An antibody aimed at this site must grip a largely polar surface, where charged side chains and exposed backbone groups are already well served by water and hydrophobic side chains are scattered among them. Every polar group it buries needs a new partner to repay the lost solvation. The target is a nuclear transport factor 2 family protein from Pseudonocardia, and the binder is an antibody Fv. All structures here, and all gains, losses and ties in binding, are estimated by computation rather than measured.

Target sequence: MTDEPIRTFLDALHSGDPERMQAVLADDVVLNSPILDDPIIGSGPATAVLGLLSSIIDDLTFGEVLTGEVHVAVHLTGTVDAHPIEAVDHLEFDPAGRVRTMTVLARPLAAVVALQNRLAPTLGAPALALVPEGAGGAGASA

Starting Fv: VH: EVQLQQSGTVLARPGTSVKMSCKASGYTFTDHRIHWVKQRPGQGLEWIGSINPYTGYTNYKQKFKGKAKLTAVTSASTAYMEVNSLTNEDSAVYYCTRTGGGPQLRYWGQGTLVTVSA VL: DIQMTQTTSSLSASLGDRVTIGCRASQDIYYNVNWYQQKPDGAVRLLIYYADLLHSGVPSRFSGSGSGTHFSLTISNLEQEDIGTYFCHQSQQTPRTFGSGTKLEIK

Co-folded model of the target and the binder:
């Protein structure tokens, strides 16, 4: 297994407990989503978003943990509305062992769109439809 | 604390159906999935499937597709499993369990004994 | 489907002993093994998850190890309350599967 900050983060993540998750995030944590252009800042808002994601992503499995000099990457897979999703949580820890930066990279496009559509009502993001180019993309604009 | 209270023992005839319940308390019901596990007398544990009460997503082990039906009633904080076309092979204890943020089965109900006999 | 193999079906040990229960996966599951204890009355609880993380409220005399395809659960300083059947479980992919169990008896 990995060193103590990484183990503590993984334990909190597996628990599904928002208080435990908030405790492993720096107060000023920066969460970069695969969906929003702007980061989510602060342990409170970040915990709320991670909790919502936990409610949406089924069959969540944590795979390999890759440790570099500064960063840690955790591979994960799951399902959003029957779409398989694959992601990497790219992490930096502060000197106290709390997560300072988290960037979530995810694929494939259809799964990320499904995820955005589940988050849309809560985050104010627009709902999306995938339309093949040239296949009559004319329709009502949102 | 988190509790999963399961319905009582069922004595059933072959060819009928049974619907058992799993009432959750101590947490927000829609935040976590409910899984179901079968154990025949003197044997090990077998995963049946899961339900996400928030989205309604279900996932079944292939042998239980069409045999078991998982539902959830969020206003009652209760998950249900219906097992149809009962045979002696369905005589078992059935557990409901809850996950957390990961896939492991963190909290377990006490089990529901189903006995199928002519 | 991923098969989980526990070759030891039962095990007798004395109070205070160190006991190790093995489990093997039919393919690479990284760290996605979990361990459950079933008491004689049928009650089941999670002990260890993600190979070596201790579940809340579980005594520290329980520990897990392994990765890939070979895993073990260790009980140090065995106590009377540890009587029961121990199951390994893979959570790498659906269908989630269990080992056949190892029954632990105190002699």
């Amino acid at each position: 297994m990995t060193d103590e900050p990484i183990r503590t983060f993984l334990d909190a993540l597996h628990s599904g407990d928002p208080e435990r998750m908030q405790a492993v995030l720096a107060d000023d944590v920066v969460l970069n989503s695969p969906i929003l252009d702007d980061p989510i800042i602060g342990s409170g808002p970040a915990t709320a978003v991670l909790g919502l994601l936990s409610s949406i992503i089924d069959d969540l499995t944590f795979g390999e943990v890759l440790t570099g000099e500064v960063h840690v990457a955790v591979h994960l897979t799951g399902t959003v509305d029957a779409h398989p999703i694959e992601a990497v949580d790219h992490l930096e820890f502060d000197p106290a062992g709390r997560v300072r930066t988290m960037t979530v990279l995810a694929r494939p496009l259809a799964a990320v769109v499904a995820l955005q559509n589940r988050l849309a009502p809560t985050l104010g993001a627009p709902a999306l439809a995938l339309v093949p180019e040239g296949a009559g993309g004319a329709g009502a604009s949102a | 604390e988190v509790q999963l209270q399961q319905s009582g023992t069922v004595l059933a005839r072959p060819g009928t159906s049974v619907k058992m319940s799993c009432k959750a308390s101590g947490y927000t019901f829609t935040d976590h999935r409910i899984h179901w596990v079968k154990q025949r007398p003197g044997q090990g544990l077998e995963w049946i499937g899961s339900i996400n009460p928030y989205t309604g997503y279900t996932n079944y082990k292939q042998k239980f597709k069409g045999k078991a039906k998982l539902t959830a009633v969020t206003s009652a904080s209760t998950a249900y499993m219906e097992v149809n076309s009962l045979t002696n092979e369905d005589s078992a204890v059935y557990y409901c369990t809850r996950t957390g943020g990961g896939p492991q089965l963190r909290y377990w109900g006490q089990g529901t004994l189903v006995t199928v006999s002519a | 489907d991923i098969q989980m193999t526990q070759t030891t079906s039962s095990l007798s040990a004395s109070l205070g002993d160190r006991v190790t229960i093995g489990c093997r996966a039919s393919q690479d599951i990284y760290y996605n093994v979990n361990w459950y204890q079933q008491k004689p009355d049928g009650a089941v609880r999670l002990l260890i998850y993600y190979a070596d993380l201790l579940h809340s409220g579980v005594p520290s005399r329980f520990s897990g190890s392994g990765s890939g395809t070979h895993f073990s659960l260790t009980i140090s300083n065995l106590e009377q309350e540890d009587i029961g059947t121990y199951f390994c479980h893979q959570s790498q992919q659906t269908p989630r599967t269990f080992g056949s169990g190892t029954k632990l008896e105190i002699k």

Residues are numbered sequentially along each chain, and antibody residues are labelled heavy-chain or light-chain. In the starting model, the heavy-chain CDR-H1 and CDR-H2 loops face the target stretch from S54 to D59, and CDR-H3 meets target H14. The light chain covers target R7, D11 and H14 and the strand around F62. Each variant is compared with the parent, the best design so far, which is initially this Fv.

The first variant is heavy-chain T55S, in CDR-H2, where the threonine rests against target R118. Predicted affinity increases. The pose shifts, the serine lies against target D81, and heavy-chain G101 gains a backbone hydrogen bond to target L60. Losing a methyl group may let the loops settle differently. This variant becomes the parent.

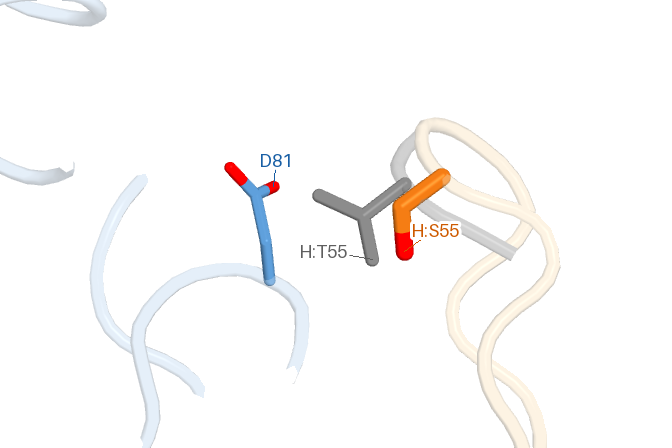
Heavy-chain T55S beside target D81, with the old binder laid onto the new pose, the old side chain gray, the new one orange and target residues blue. Each close-up shows one of several predicted models, with close polar atoms joined by dashes; a bond that most other predictions lack is treated as absent in the text.

Heavy-chain N52S/P103M alters a CDR-H2 asparagine that hydrogen bonds to target D58 and a CDR-H3 proline that touches target D59. Computed binding goes down sharply. No reliable pose emerges, so new contacts cannot be read. A shorter hydrogen-bonding side chain or a looser loop could each be responsible.

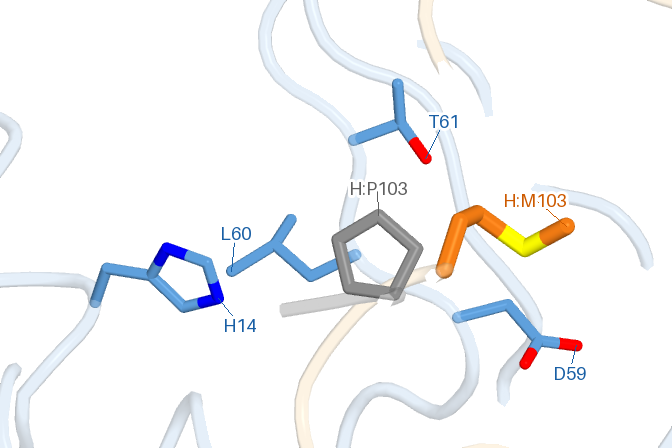
Heavy-chain P103M with target H14, D59, L60 and T61.

In heavy-chain S50R/Q104E, the CDR-H2 serine has no lasting target contact and the CDR-H3 glutamine only grazes target H14. Predicted affinity increases with the pair. The pose shifts again: the arginine forms salt bridges to target D58 and D59, the glutamate lies against H14, and heavy-chain R33 gains hydrogen bonds to the backbone of target S54 and S55. A long cation plausibly suits two adjacent carboxylates, although neither replacement is tested alone. Both pass into the new parent.

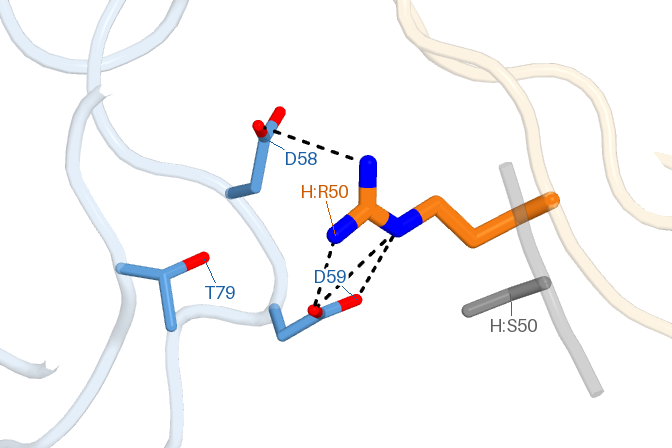
Heavy-chain S50R with target D58, D59 and T79.

The next variant combines heavy-chain R50S/R106A with light-chain H55N. It removes those salt bridges, a CDR-H3 arginine that hydrogen bonds to the backbone of target H14, and a CDR-L2 histidine with no persistent contact. Computed binding drops steeply. None of the new residues engages the target, the pose moves, and heavy-chain R33 loses its hold on target S54 and S55. The missing arginines are the likely cause, in unknown proportions.

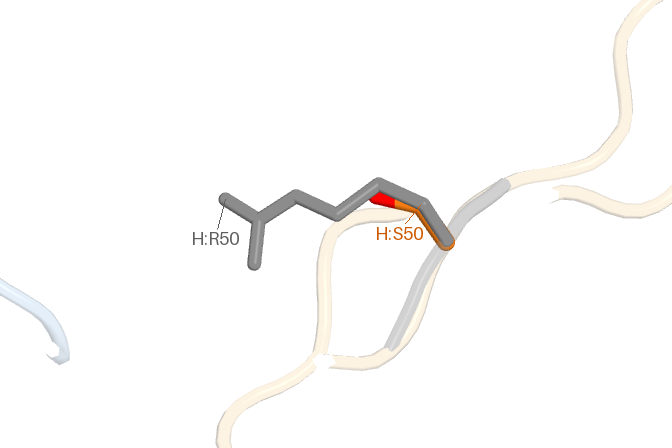
Heavy-chain R50S, with the old binder laid onto the new pose and no target residue near enough to draw.

Heavy-chain R33I/Y57W replaces a CDR-H1 arginine that pairs with target D58 and hydrogen bonds to the backbone of S54, S55 and I57, along with a CDR-H2 tyrosine against target D81 and A82. Predicted affinity decreases. The isoleucine only touches D58, the tryptophan meets target T79 and A82, and heavy-chain R50 loses its bridge to D58. A hydrocarbon cannot satisfy backbone carbonyls or a carboxylate, which probably contributes.

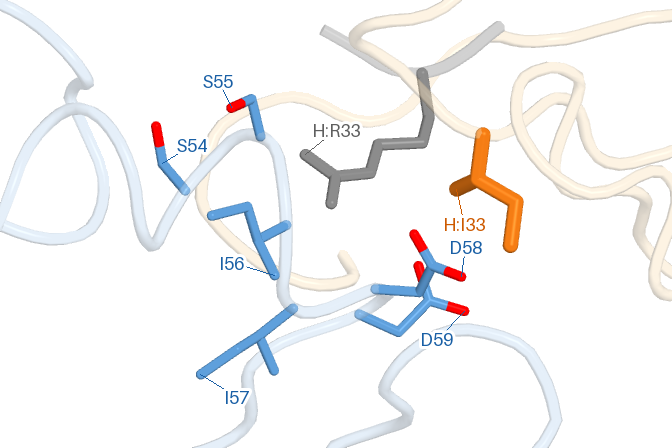
Heavy-chain R33I with target S54 through D59.

Heavy-chain E104Q comes with light-chain Y30N. The glutamate sits against target H14, and the CDR-L1 tyrosine covers target G63 and E64. Computed binding goes down, even though the glutamine hydrogen bonds to H14 and the asparagine to E64. Exposed hydrogen bonds compete with water, so they may not repay the lost charge or the lost coverage by the ring.

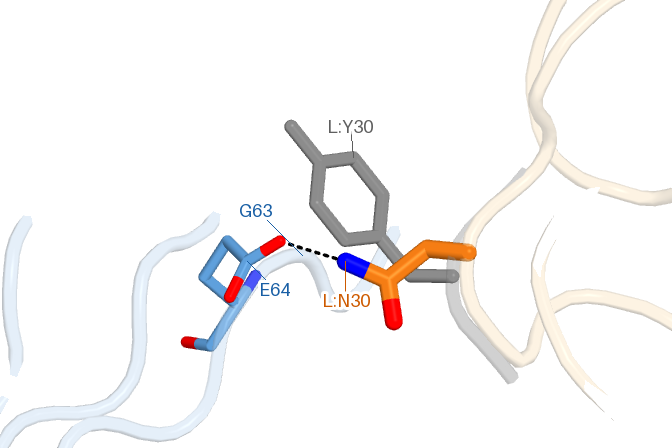
Light-chain Y30N with target G63 and E64.

Heavy-chain G102V/P103G reworks CDR-H3, where the glycine makes a backbone hydrogen bond with target H14 and the proline brushes H14, L60 and T61. Predicted affinity is essentially unchanged. The valine contacts target H14 and F62, but that backbone bond disappears, so gain and loss may cancel. The parent stays.

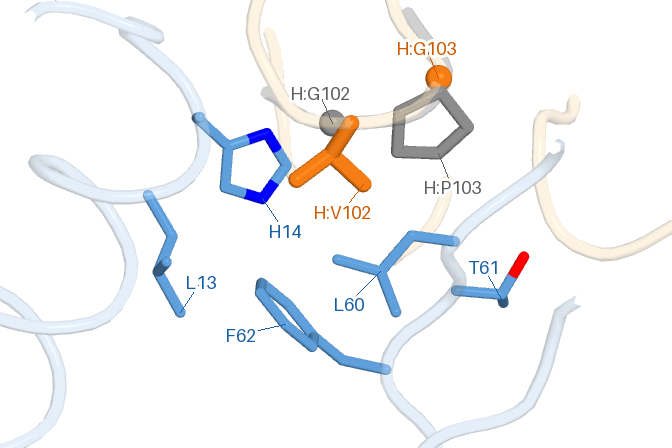
Heavy-chain G102V/P103G with target L13, H14, L60, T61 and F62.

With heavy-chain H32Y, the residue replaced is a CDR-H1 histidine just within reach of target G16. Computed binding holds level. The tyrosine hydrogen bonds to the G16 backbone, perhaps merely standing in for water, and is not kept.

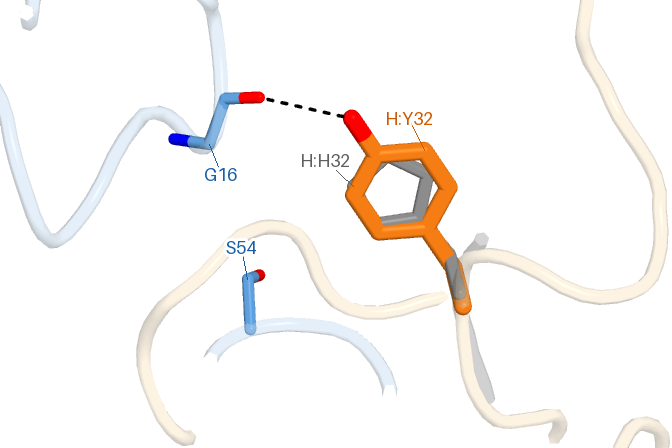
Heavy-chain H32Y with target G16 and S54.

Heavy-chain G100S is joined by light-chain Y30L/L53F. The CDR-H3 glycine skims target H14, S15 and G16, the tyrosine covers G63 and E64, and the CDR-L2 leucine lies on R7 and D11. Computed binding goes up. The serine remains marginal, light-chain L30 preserves the tyrosine's contacts, and the phenylalanine extends to target L10. Light-chain R96 also gains hydrogen bonds to target T61 and the D59 backbone. A broad ring could suit the helix face, covering L10 and the aliphatic stem of R7, but the gain belongs to the three replacements together. All are carried into the new parent.

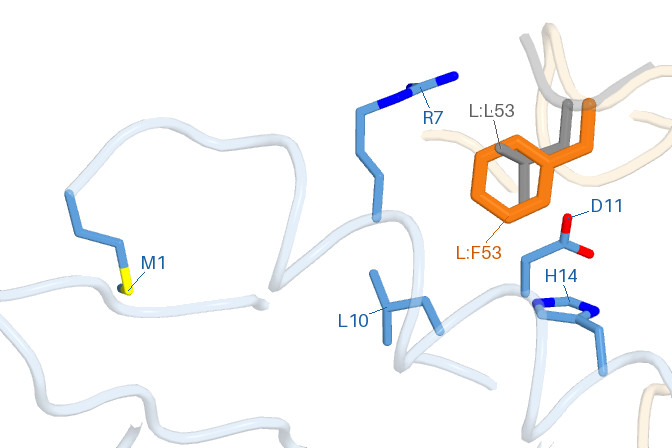
Light-chain L53F with target M1, R7, L10, D11 and H14.

Light-chain Y50F removes the hydroxyl from a CDR-L2 ring set against target L10, H14 and F62. Predicted affinity scarcely moves. The phenylalanine keeps those contacts and adds target M1, suggesting that the ring does the work. The parent retains its tyrosine.

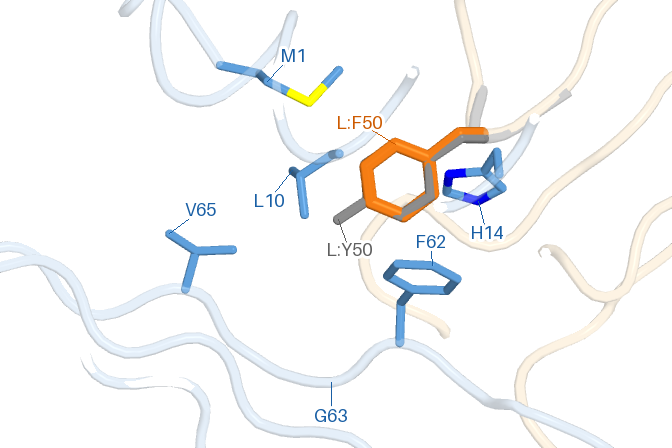
Light-chain Y50F with target M1, L10, H14, F62, G63 and V65.

Another variant pairs heavy-chain N52G with light-chain F53H. The asparagine hydrogen bonds to target D58 and the S55 backbone, while the phenylalanine spans target R7, L10 and D11. There is a large decrease in predicted affinity. The glycine makes no lasting contact, the histidine keeps only D11, and heavy-chain R33 loses backbone bonds to target S54 and I57. Two separate patches appear to weaken at once, so neither replacement can take all the blame.

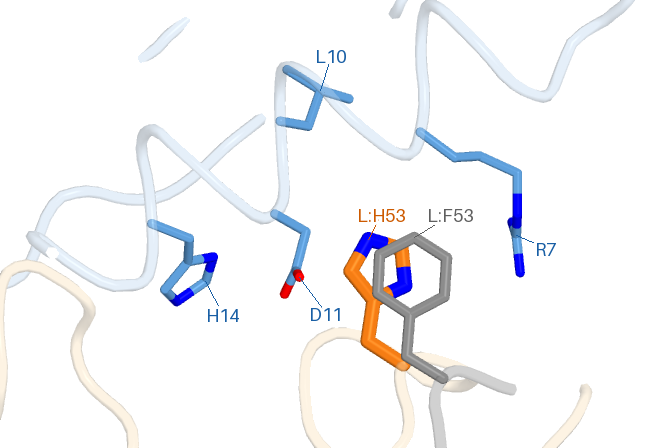
Light-chain F53H with target R7, L10, D11 and H14.

Heavy-chain E104G deletes a side chain that, in this parent, both rests on target H14 and hydrogen bonds to it. Computed binding goes down. The glycine is out of contact, and heavy-chain G101 also loses its backbone bond with H14. The glutamate probably both holds the histidine and helps position CDR-H3.

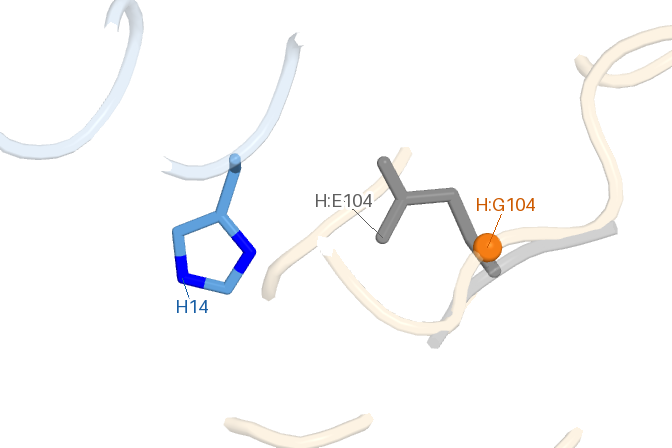
Heavy-chain E104G with target H14.

Heavy-chain Y54W enlarges a CDR-H2 ring that lightly touches target S55, I56 and R118. Predicted affinity stays about the same. The tryptophan makes fuller contact with I56 and R118, and the contacts do not explain why this brings no benefit. It is not adopted.

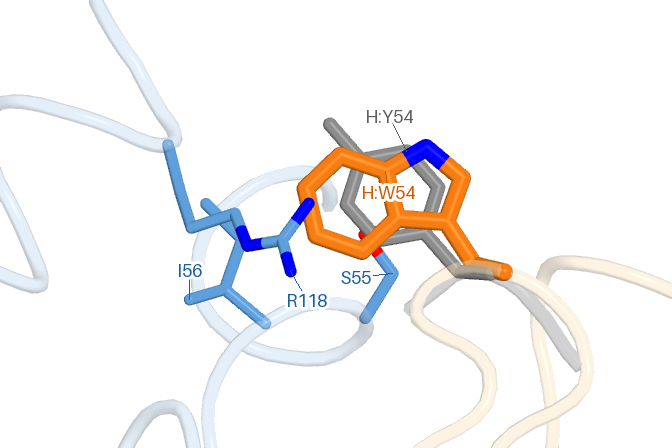
Heavy-chain Y54W with target S55, I56 and R118.

Light-chain F53Q changes only the ring lying across target R7, L10 and D11. Predicted affinity decreases greatly. The glutamine hardly reaches R7 and D11 and loses L10, while heavy-chain N52 and G101 each lose a hydrogen bond to the target backbone. This position seems to need nonpolar bulk, which fits the leucine and phenylalanine of successive parents and the decline in the histidine variant.

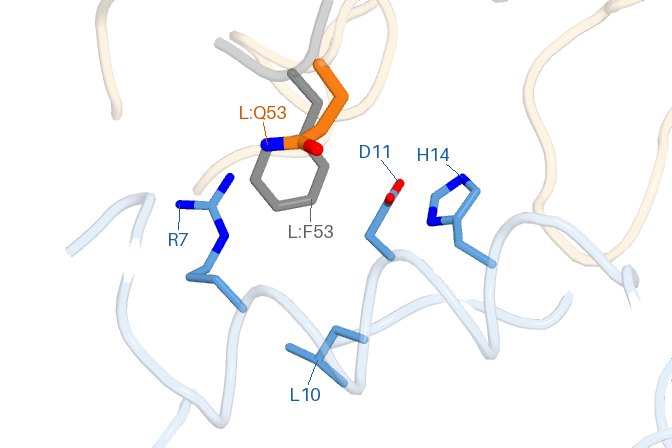
Light-chain F53Q with target R7, L10, D11 and H14.

Heavy-chain S55N/E104Q is combined with light-chain N32I. The serine grazes target D58, D81 and R118, the glutamate holds H14, and the CDR-L1 asparagine hydrogen bonds to the backbone of target F62. Computed binding falls a long way, and the complex cannot be modelled with confidence. Isoleucine could not supply that hydrogen bond, but the cause remains unresolved among the three replacements.

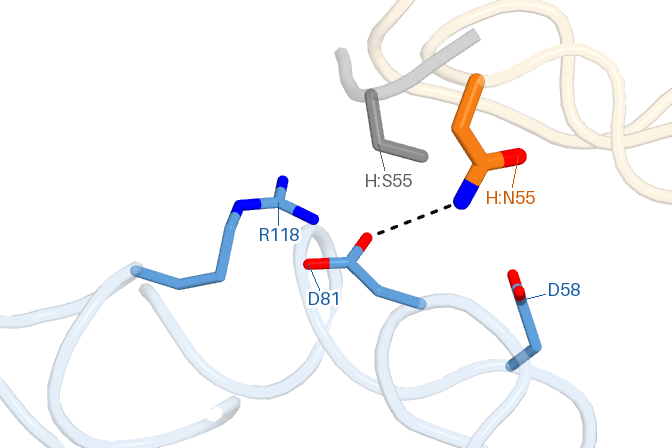
Heavy-chain S55N with target D58, D81 and R118.

The best design overall carries heavy-chain S50R/T55S/G100S/Q104E and light-chain Y30L/L53F. Its predicted affinity is far higher than that of the starting Fv, and its interface is modelled with confidence.

Final Fv: VH: EVQLQQSGTVLARPGTSVKMSCKASGYTFTDHRIHWVKQRPGQGLEWIGRINPYSGYTNYKQKFKGKAKLTAVTSASTAYMEVNSLTNEDSAVYYCTRTSGGPELRYWGQGTLVTVSA VL: DIQMTQTTSSLSASLGDRVTIGCRASQDILYNVNWYQQKPDGAVRLLIYYADFLHSGVPSRFSGSGSGTHFSLTISNLEQEDIGTYFCHQSQQTPRTFGSGTKLEIK

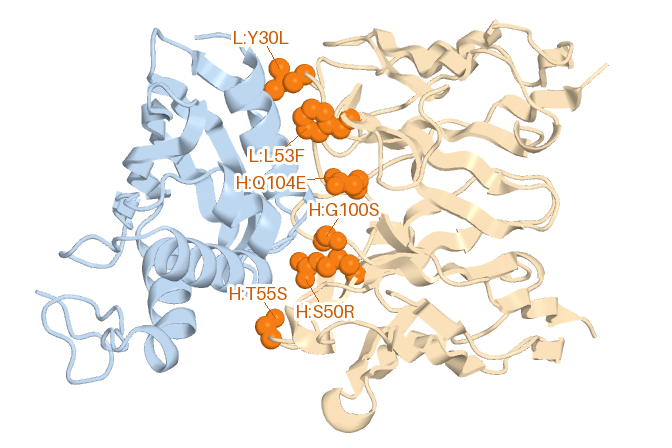
The final complex, with the target pale blue, the binder pale orange and side chains that differ from the start as orange spheres.

For this target, the predictions favor cations and hydrogen-bond donors facing D58, D59 and the backbone just before them, supplied by heavy-chain R33, R50 and N52. Around target H14, they favor a glutamate at heavy-chain 104, with backbone hydrogen bonds from heavy-chain G101, G102 and the side chain of R106 also present in the best model. The patch formed by target R7, L10, H14 and F62 suits aromatic rings at light-chain 50 and 53, with the hydroxyl at 50 dispensable. Along the target strand, the best model has leucine at light-chain 30 and a backbone-binding asparagine at light-chain 32, though neither is tested alone.

The predictions argue against a polar side chain at light-chain 53 or glycine at heavy-chain 104 and, less certainly because the replacements came in groups, against stripping the arginines or shortening heavy-chain N52. Larger rings at heavy-chain 32 and 54 add contacts without improving computed binding.